Interviewer: The target is a cyclic-phosphate processing Receiver domain-containing protein from Paenibacillaceae, or one domain of it: MTNVYLDDLRPCPKGFTLARSVEQCIDLITAGPVNILSLDHDLGLGKASGYDLVKYMVEKGLYAKEIIIHSANPIGRHLMWTLLHKHKPSNVKLTVRPEPLAFKI

The starting binder is a nanobody: QLQLVESGGGLVQAGGSLRLSCTASGSIYDAGWFRQGPGKEREFVAYISSSGSSIYYADSVKGRFTISRDNAKNTLYLQMNSLKSEDTAVYYCAAGAYIGGRVDLVWGKGTRVTVSS

This is the structural model for those sequences.
Amino acid sequence: MTNVYLDDLRPCPKGFTLARSVEQCIDLITAGPVNILSLDHDLGLGKASGYDLVKYMVEKGLYAKEIIIHSANPIGRHLMWTLLHKHKPSNVKLTVRPEPLAFKI
Amino acid sequence: QLQLVESGGGLVQAGGSLRLSCTASGSIYDAGWFRQGPGKEREFVAYISSSGSSIYYADSVKGRFTISRDNAKNTLYLQMNSLKSEDTAVYYCAAGAYIGGRVDLVWGKGTRVTVSS
């Protein structure tokens, strides 16, 4: 079981496998079971967002044991949270843990 | 305290157009429009980033609705074209605002849109 961290800019935490894009993240979550999946929303100009990823996850029934939304974007967090909260299986833990905006202000 | 005030709602015939406005009492970050139809949960409609460079739409409105913003006026817009009865809802503005040392979500009071067939 792996831990996956999706973020285009932030350093990857210890014990996590980094994804810098939605496409990379999909590859990781389809390759095997995921323990912790920590998601950003904003992944670069013109790129698919964390919300796009969550739409795909819900469509395909792909989840982790725990999903963390670490985006500093309050609209992005809300979009991702509401979609996951509505559709996730009861055994999937969902947590909002915002990261600082240190480089985006 | 920061306030968001929507306007421009009303009664319109199917196929018609409306333009909604949302004026903030101060600076806002990323913003969006949501709606709640009769007997339904509030649903996402459109999103625009603080610079305007990233825009998303719900599938049900894509190609018909256009979100935009005027940062000099702290104002968010939603142009709604080719309206359908399914678009009948209270439309809410939402925006990120700097509160207590971080950016948090603030909601407007809503403006009612009724699309008659």

How does it sit?

Designer: Every structure and effect here comes from computed predictions, not measurements. Numbering is sequential along each chain, with no antibody scheme.

The binder's Phe34, Phe44, Tyr47, Val103 and Leu105 lie against the target helix spanning Pro74 to Leu79. Binder Asp104 forms a salt bridge with target Arg77, and binder Tyr56 rests on target His41. The binder's Asp30 and Tyr47 hydrogen-bond to target Asn73, with Asp30 also near the target's similarly charged Asp42.

Interviewer: What happens when the binder has valine in place of Ala94?

Designer: It is predicted to weaken binding. Alanine only grazes target Ile75, and with valine the nanobody has no reliable placement. There may be too little room for a branched side chain.

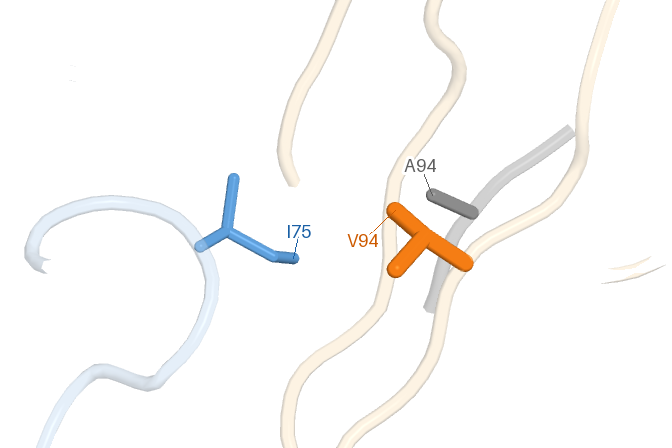
Valine (orange) in place of Ala94 (gray), with target Ile75 (blue). In every panel, a dashed line is a polar contact in that particular model; the discussion ignores those that don't recur across predictions.

Interviewer: And arginine in place of Tyr56?

Designer: That is computed to be unfavorable, so the start remains the running best. The tyrosine ring lies against target His41, while the arginine variant has no dependable pose. A flexible, charged chain may be a poor substitute for that flat surface.

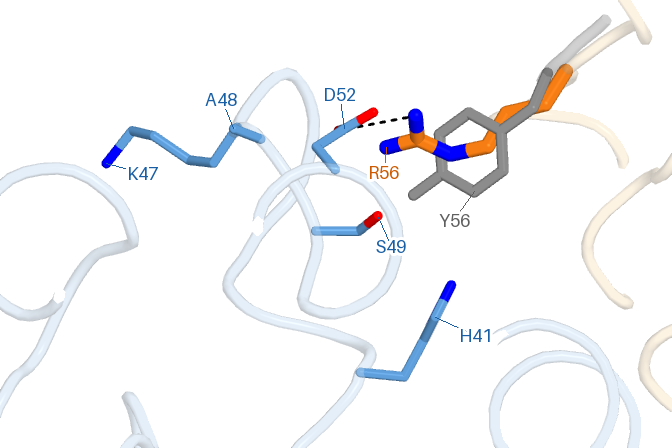
Arginine in place of Tyr56, with target His41, Ser49 and Asp52.

Interviewer: What about alanine in place of Leu105?

Designer: This mutation is predicted to boost binding and is carried forward. Leucine presses against target Pro74, Ile75 and His78, whereas alanine just brushes the first two. Binder Asp30 leaves target Asp42 and trades its hydrogen bond to Asn73 for bonds to the target backbone at Ile75 and Gly76. Binder Phe34 gains contact with Ile75, though Tyr47 loses its bond to Asn73. The smaller side chain seems to let the interface resettle with less charge repulsion.

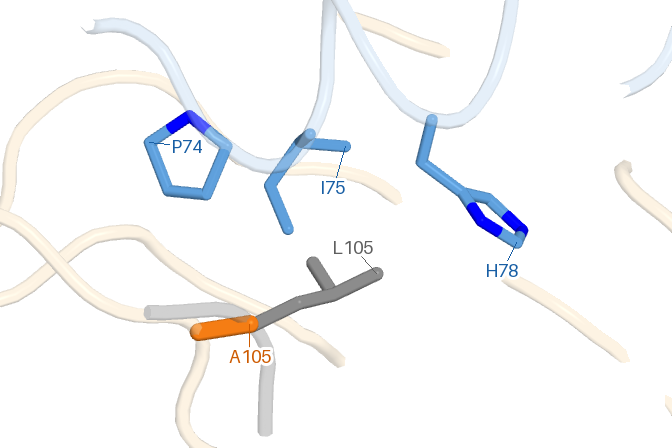
Alanine in place of Leu105, with target Pro74, Ile75 and His78.

Interviewer: On that running best, what does glycine in place of Asp30 do?

Designer: It is predicted to diminish binding sharply. Glycine has no side chain to accept hydrogen bonds from the target backbone, which may be why no convincing complex emerges.

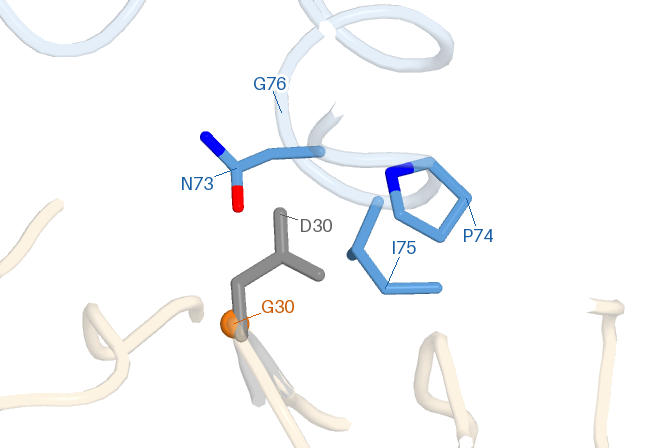
Glycine in place of Asp30, overlaid on the earlier pose, with target Asn73, Ile75 and Gly76.

Interviewer: How about tyrosine in place of Asp30, with serine in place of Tyr47?

Designer: The pair is predicted to be very harmful, leaving the pose uncertain. It removes both the aspartate that bonds to the helix and the ring that covers target His41, Ile75, Gly76 and Leu79. This trial cannot divide the blame.

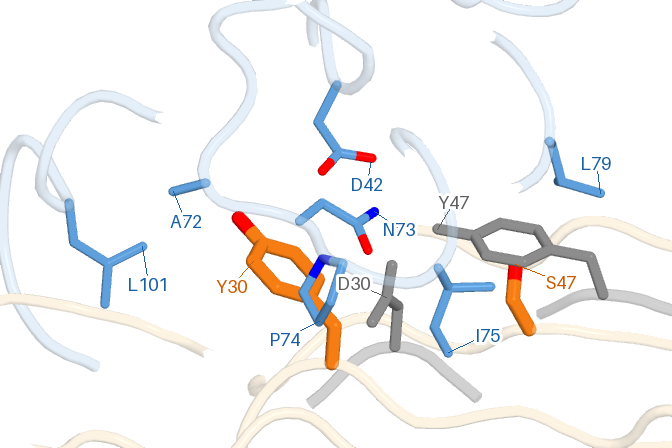
Tyrosine in place of Asp30 and serine in place of Tyr47, with target Asn73, Ile75 and Leu79.

Interviewer: And arginine in place of Tyr47, alone?

Designer: That is computed to be highly unfavorable, with no reliable pose. The largely nonpolar target patch around Ile75 and Leu79 probably accommodates a charge poorly.

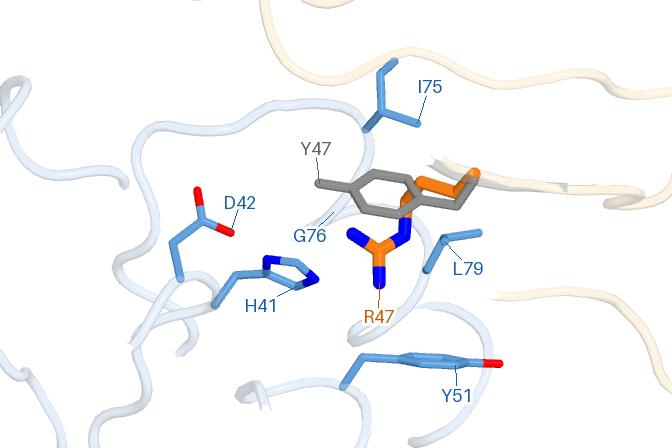
Arginine in place of Tyr47, overlaid on the earlier pose, with target His41, Ile75 and Leu79.

Interviewer: What of threonine in place of Tyr47?

Designer: Binding is predicted to weaken greatly, and the placement is again unresolved. Threonine keeps a hydroxyl but is presumably too short to span the surface the ring covers.

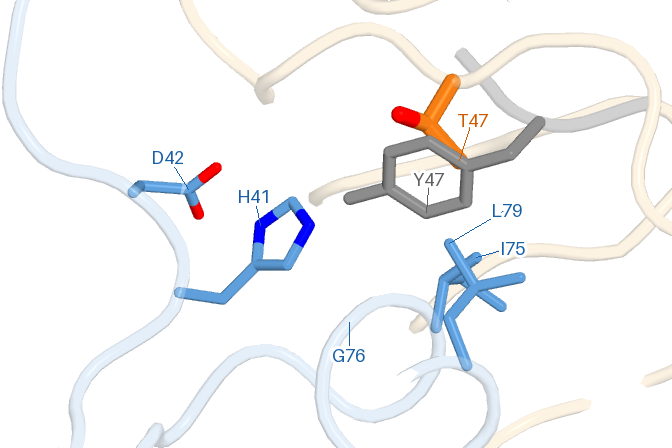
Threonine in place of Tyr47, with target His41, Ile75 and Leu79.

Interviewer: What comes of serine in place of Asp30, plus arginine in place of Ser50?

Designer: Together they are predicted to strengthen binding, and both join the running best. Ser30 hydrogen-bonds to target Asn73 instead of the helix backbone, and binder Tyr47 regains its own bond to Asn73. Binder Tyr56 switches its hydrogen bond from target His41 to Asp52. Position 50 has no consistent target contact before or after, and neither mutation can be credited alone.

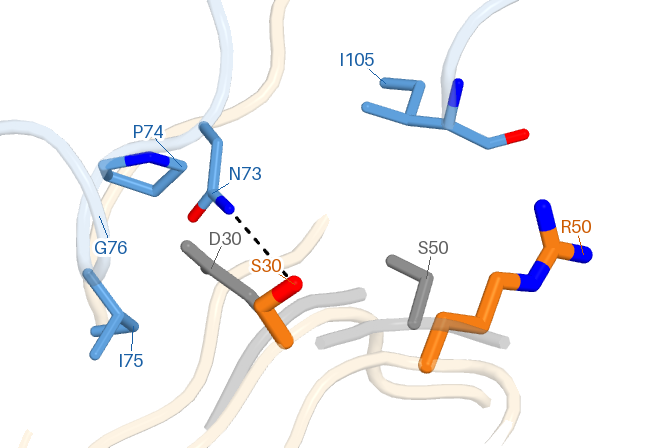
Serine in place of Asp30 and arginine in place of Ser50, with target Asn73, Ile75 and Ile105.

Interviewer: And tryptophan in place of Tyr98?

Designer: It is predicted to be harmless but no improvement, so it is not kept. Tyrosine has no lasting contact and tryptophan only skims target Leu101, suggesting a peripheral position.

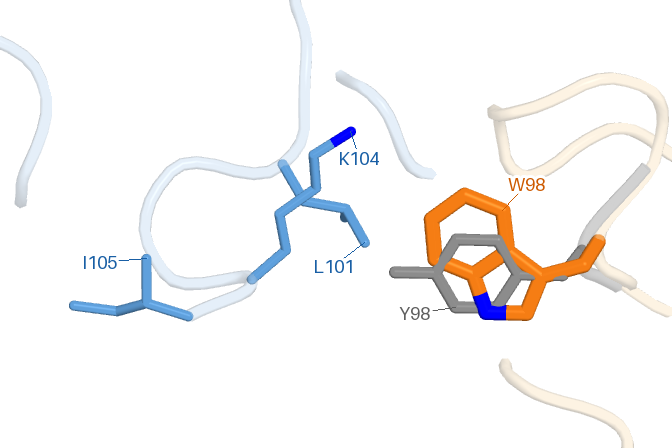
Tryptophan in place of Tyr98, with target Leu101, Lys104 and Ile105.

Interviewer: How does asparagine in place of Ser53 fare?

Designer: It is computed to be about neutral, and serine stays. Asparagine sits more fully against target Leu45, and binder Ser30 gains a hydrogen bond to the backbone of target Ile105, but the added contacts bring no clear benefit.

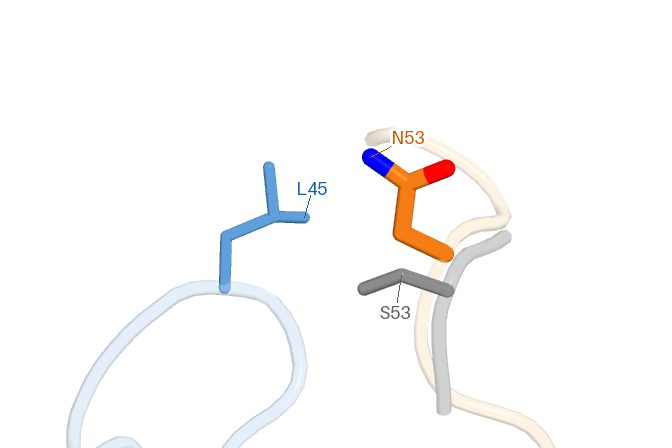
Asparagine in place of Ser53, with target Leu45.

Interviewer: What about glycine in place of Ser53, with leucine in place of Ala105?

Designer: The combination is predicted to diminish binding. Glycine grazes target Leu45 much as serine does. Leucine recovers its contacts with target Pro74, Ile75 and His78, while binder Tyr56 loses its bond to target Asp52. That fits the earlier preference for alanine, although glycine may contribute.

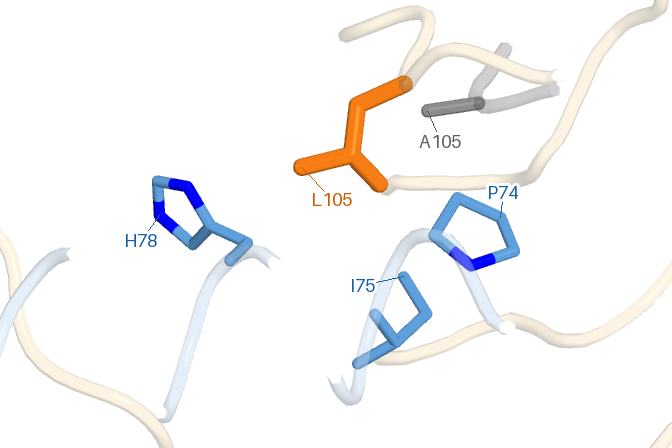
Leucine in place of Ala105, with target Pro74, Ile75 and His78.

Interviewer: And glycine in place of Ser30?

Designer: This is predicted to be very harmful, with no trustworthy pose. The hydroxyl that bonds to target Asn73 is gone, and glycine may also loosen the binder's loop.

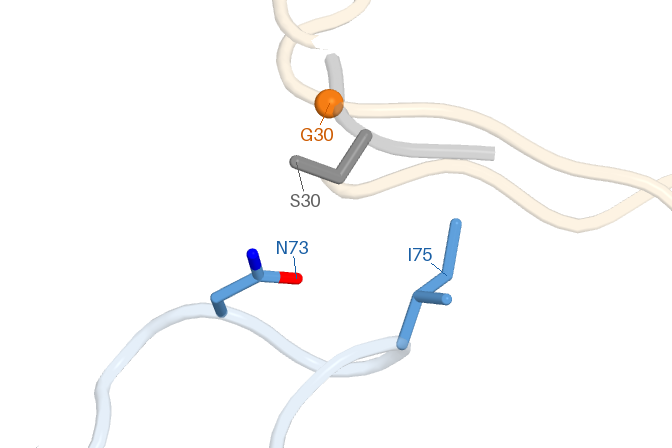
Glycine in place of Ser30, with target Asn73 and Ile75.

Interviewer: What does aspartate in place of Arg50 do?

Designer: It is predicted to weaken binding greatly. Arginine has no steady partner and aspartate merely brushes target Ile105, so the contacts don't explain it. Longer-range effects of reversing the charge are one possibility.

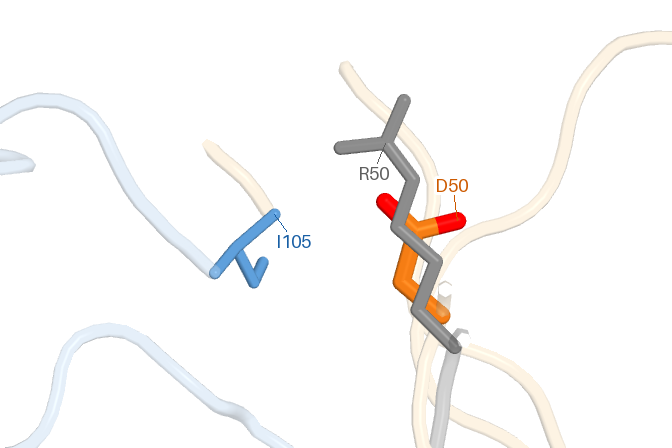
Aspartate in place of Arg50, with target Ile105.

Interviewer: How about glycine in place of Ala105?

Designer: That is computed to be strongly unfavorable, and the binder finds no clear placement. Alanine's methyl group only lightly meets target Pro74 and Ile75, but it may steady the binder's backbone without leucine's bulk.

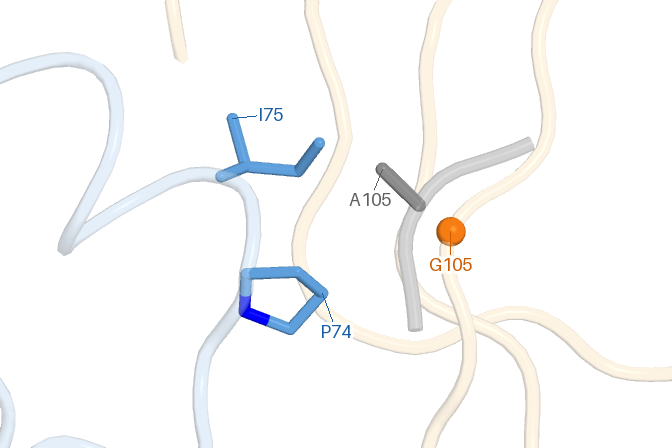
Glycine in place of Ala105, overlaid on the earlier pose, with target Pro74 and Ile75.

Interviewer: And tyrosine in place of Ala31?

Designer: Binding is predicted to diminish steeply. Like alanine, the ring hardly reaches target Ile75. Binder Tyr29 gains contacts with target Asp42 and Asn73, but binder Phe34 loses target Leu79 and binder Tyr56 loses target Asp52. The bulk seems to shift the surrounding interface.

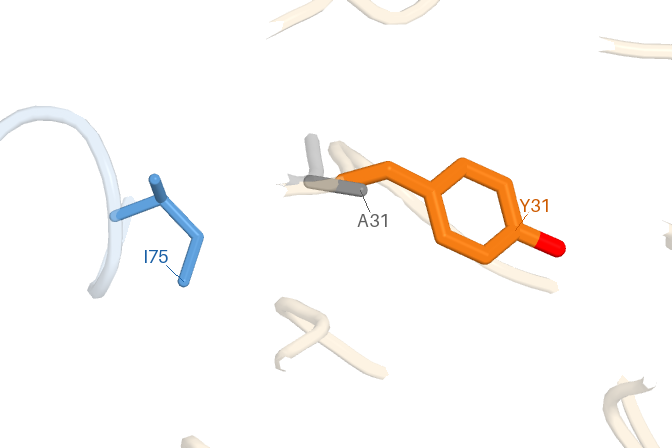
Tyrosine in place of Ala31, with target Ile75.

Interviewer: What happens with isoleucine in place of Tyr47?

Designer: It is predicted to be very harmful, leaving no dependable pose. Isoleucine is hydrophobic but offers neither the flat ring nor the hydrogen bond to target Asn73, so nonpolar bulk alone appears insufficient.

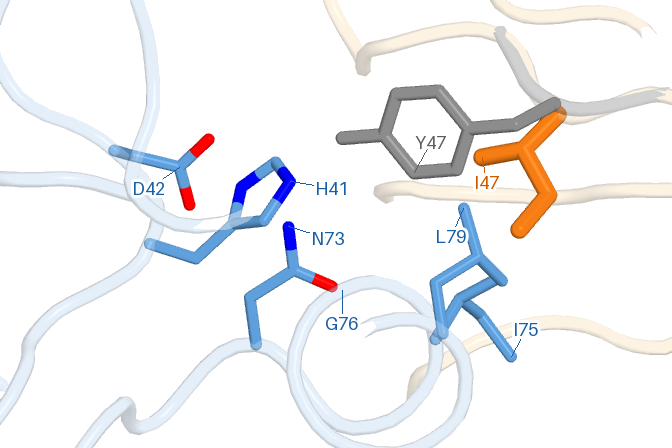
Isoleucine in place of Tyr47, overlaid on the earlier pose, with target His41, Asn73, Ile75 and Leu79.

Interviewer: And phenylalanine in place of both Tyr47 and Tyr98?

Designer: The pair is computed to be highly unfavorable, with the pose unresolved. Losing the Tyr47 hydroxyl that bonds to target Asn73 is the likelier cause, since Tyr98 has no steady contact, but this trial does not isolate it.

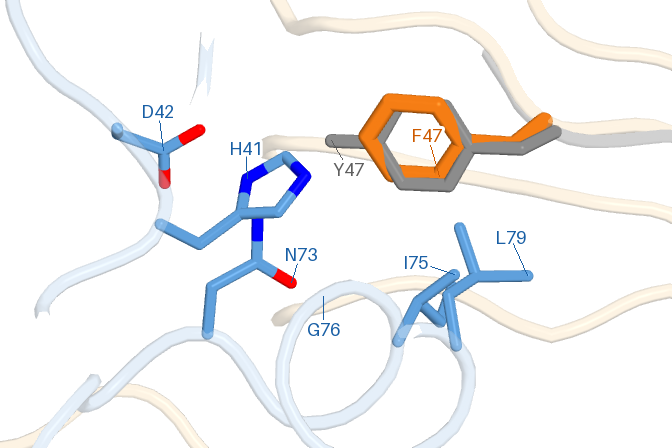
Phenylalanine in place of Tyr47, with target His41, Asn73, Ile75 and Leu79.

Interviewer: What about tyrosine in place of Val103?

Designer: It is predicted to be helpful and joins the running best. Valine rests only on target Pro74, while tyrosine also reaches Ala72 and Leu101, probably filling that nonpolar surface better. Binder Ser30 gains contact with target Ile75, and binder Tyr56 moves from target Asp52 back to His41.

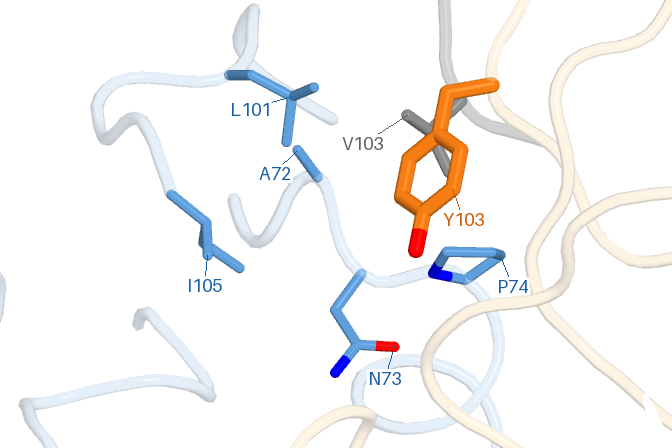
Tyrosine in place of Val103, with target Ala72, Pro74 and Leu101.

Interviewer: Which design ranks highest overall?

Designer: The one carrying Ser30, Arg50, Tyr103 and Ala105: QLQLVESGGGLVQAGGSLRLSCTASGSIYSAGWFRQGPGKEREFVAYISRSGSSIYYADSVKGRFTISRDNAKNTLYLQMNSLKSEDTAVYYCAAGAYIGGRYDAVWGKGTRVTVSS

It is predicted to bind far better than the start, with moderate confidence in the modelled interface.

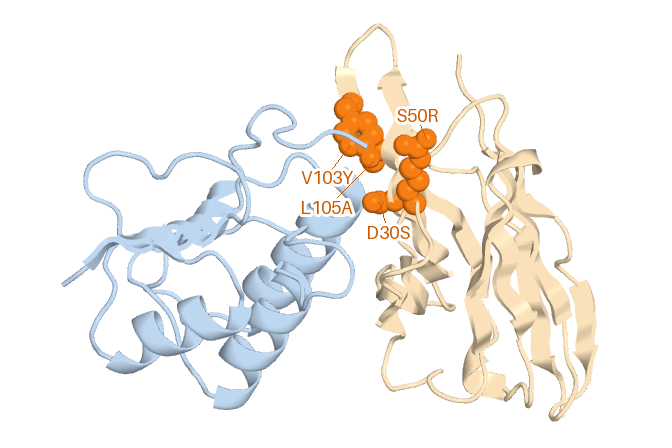
The final complex, with the target pale blue, the binder pale orange and side chains that differ from the start as orange spheres.

Interviewer: What does this target want from a binder?

Designer: The predictions favor aromatic side chains around the target's Pro74 to Leu79 helix, with hydrogen bonds to the adjacent Asn73. Binder Tyr47 supplies both, and a small polar side chain at binder position 30, here serine, adds another bond. The binder's Tyr103 covers target Ala72, Pro74 and Leu101, while its Tyr56 bonds to target His41 and Ser49. Binder Phe34, Phe44 and Trp107 add packing, and Asp104 pairs with target Arg77, though these positions are not varied.

Elsewhere on the binder, the predictions favor alanine at 31, 94 and 105. They disfavor extra bulk at those sites, glycine at 30 or 105, aspartate at 50, arginine at 56, and every tested replacement of Tyr47.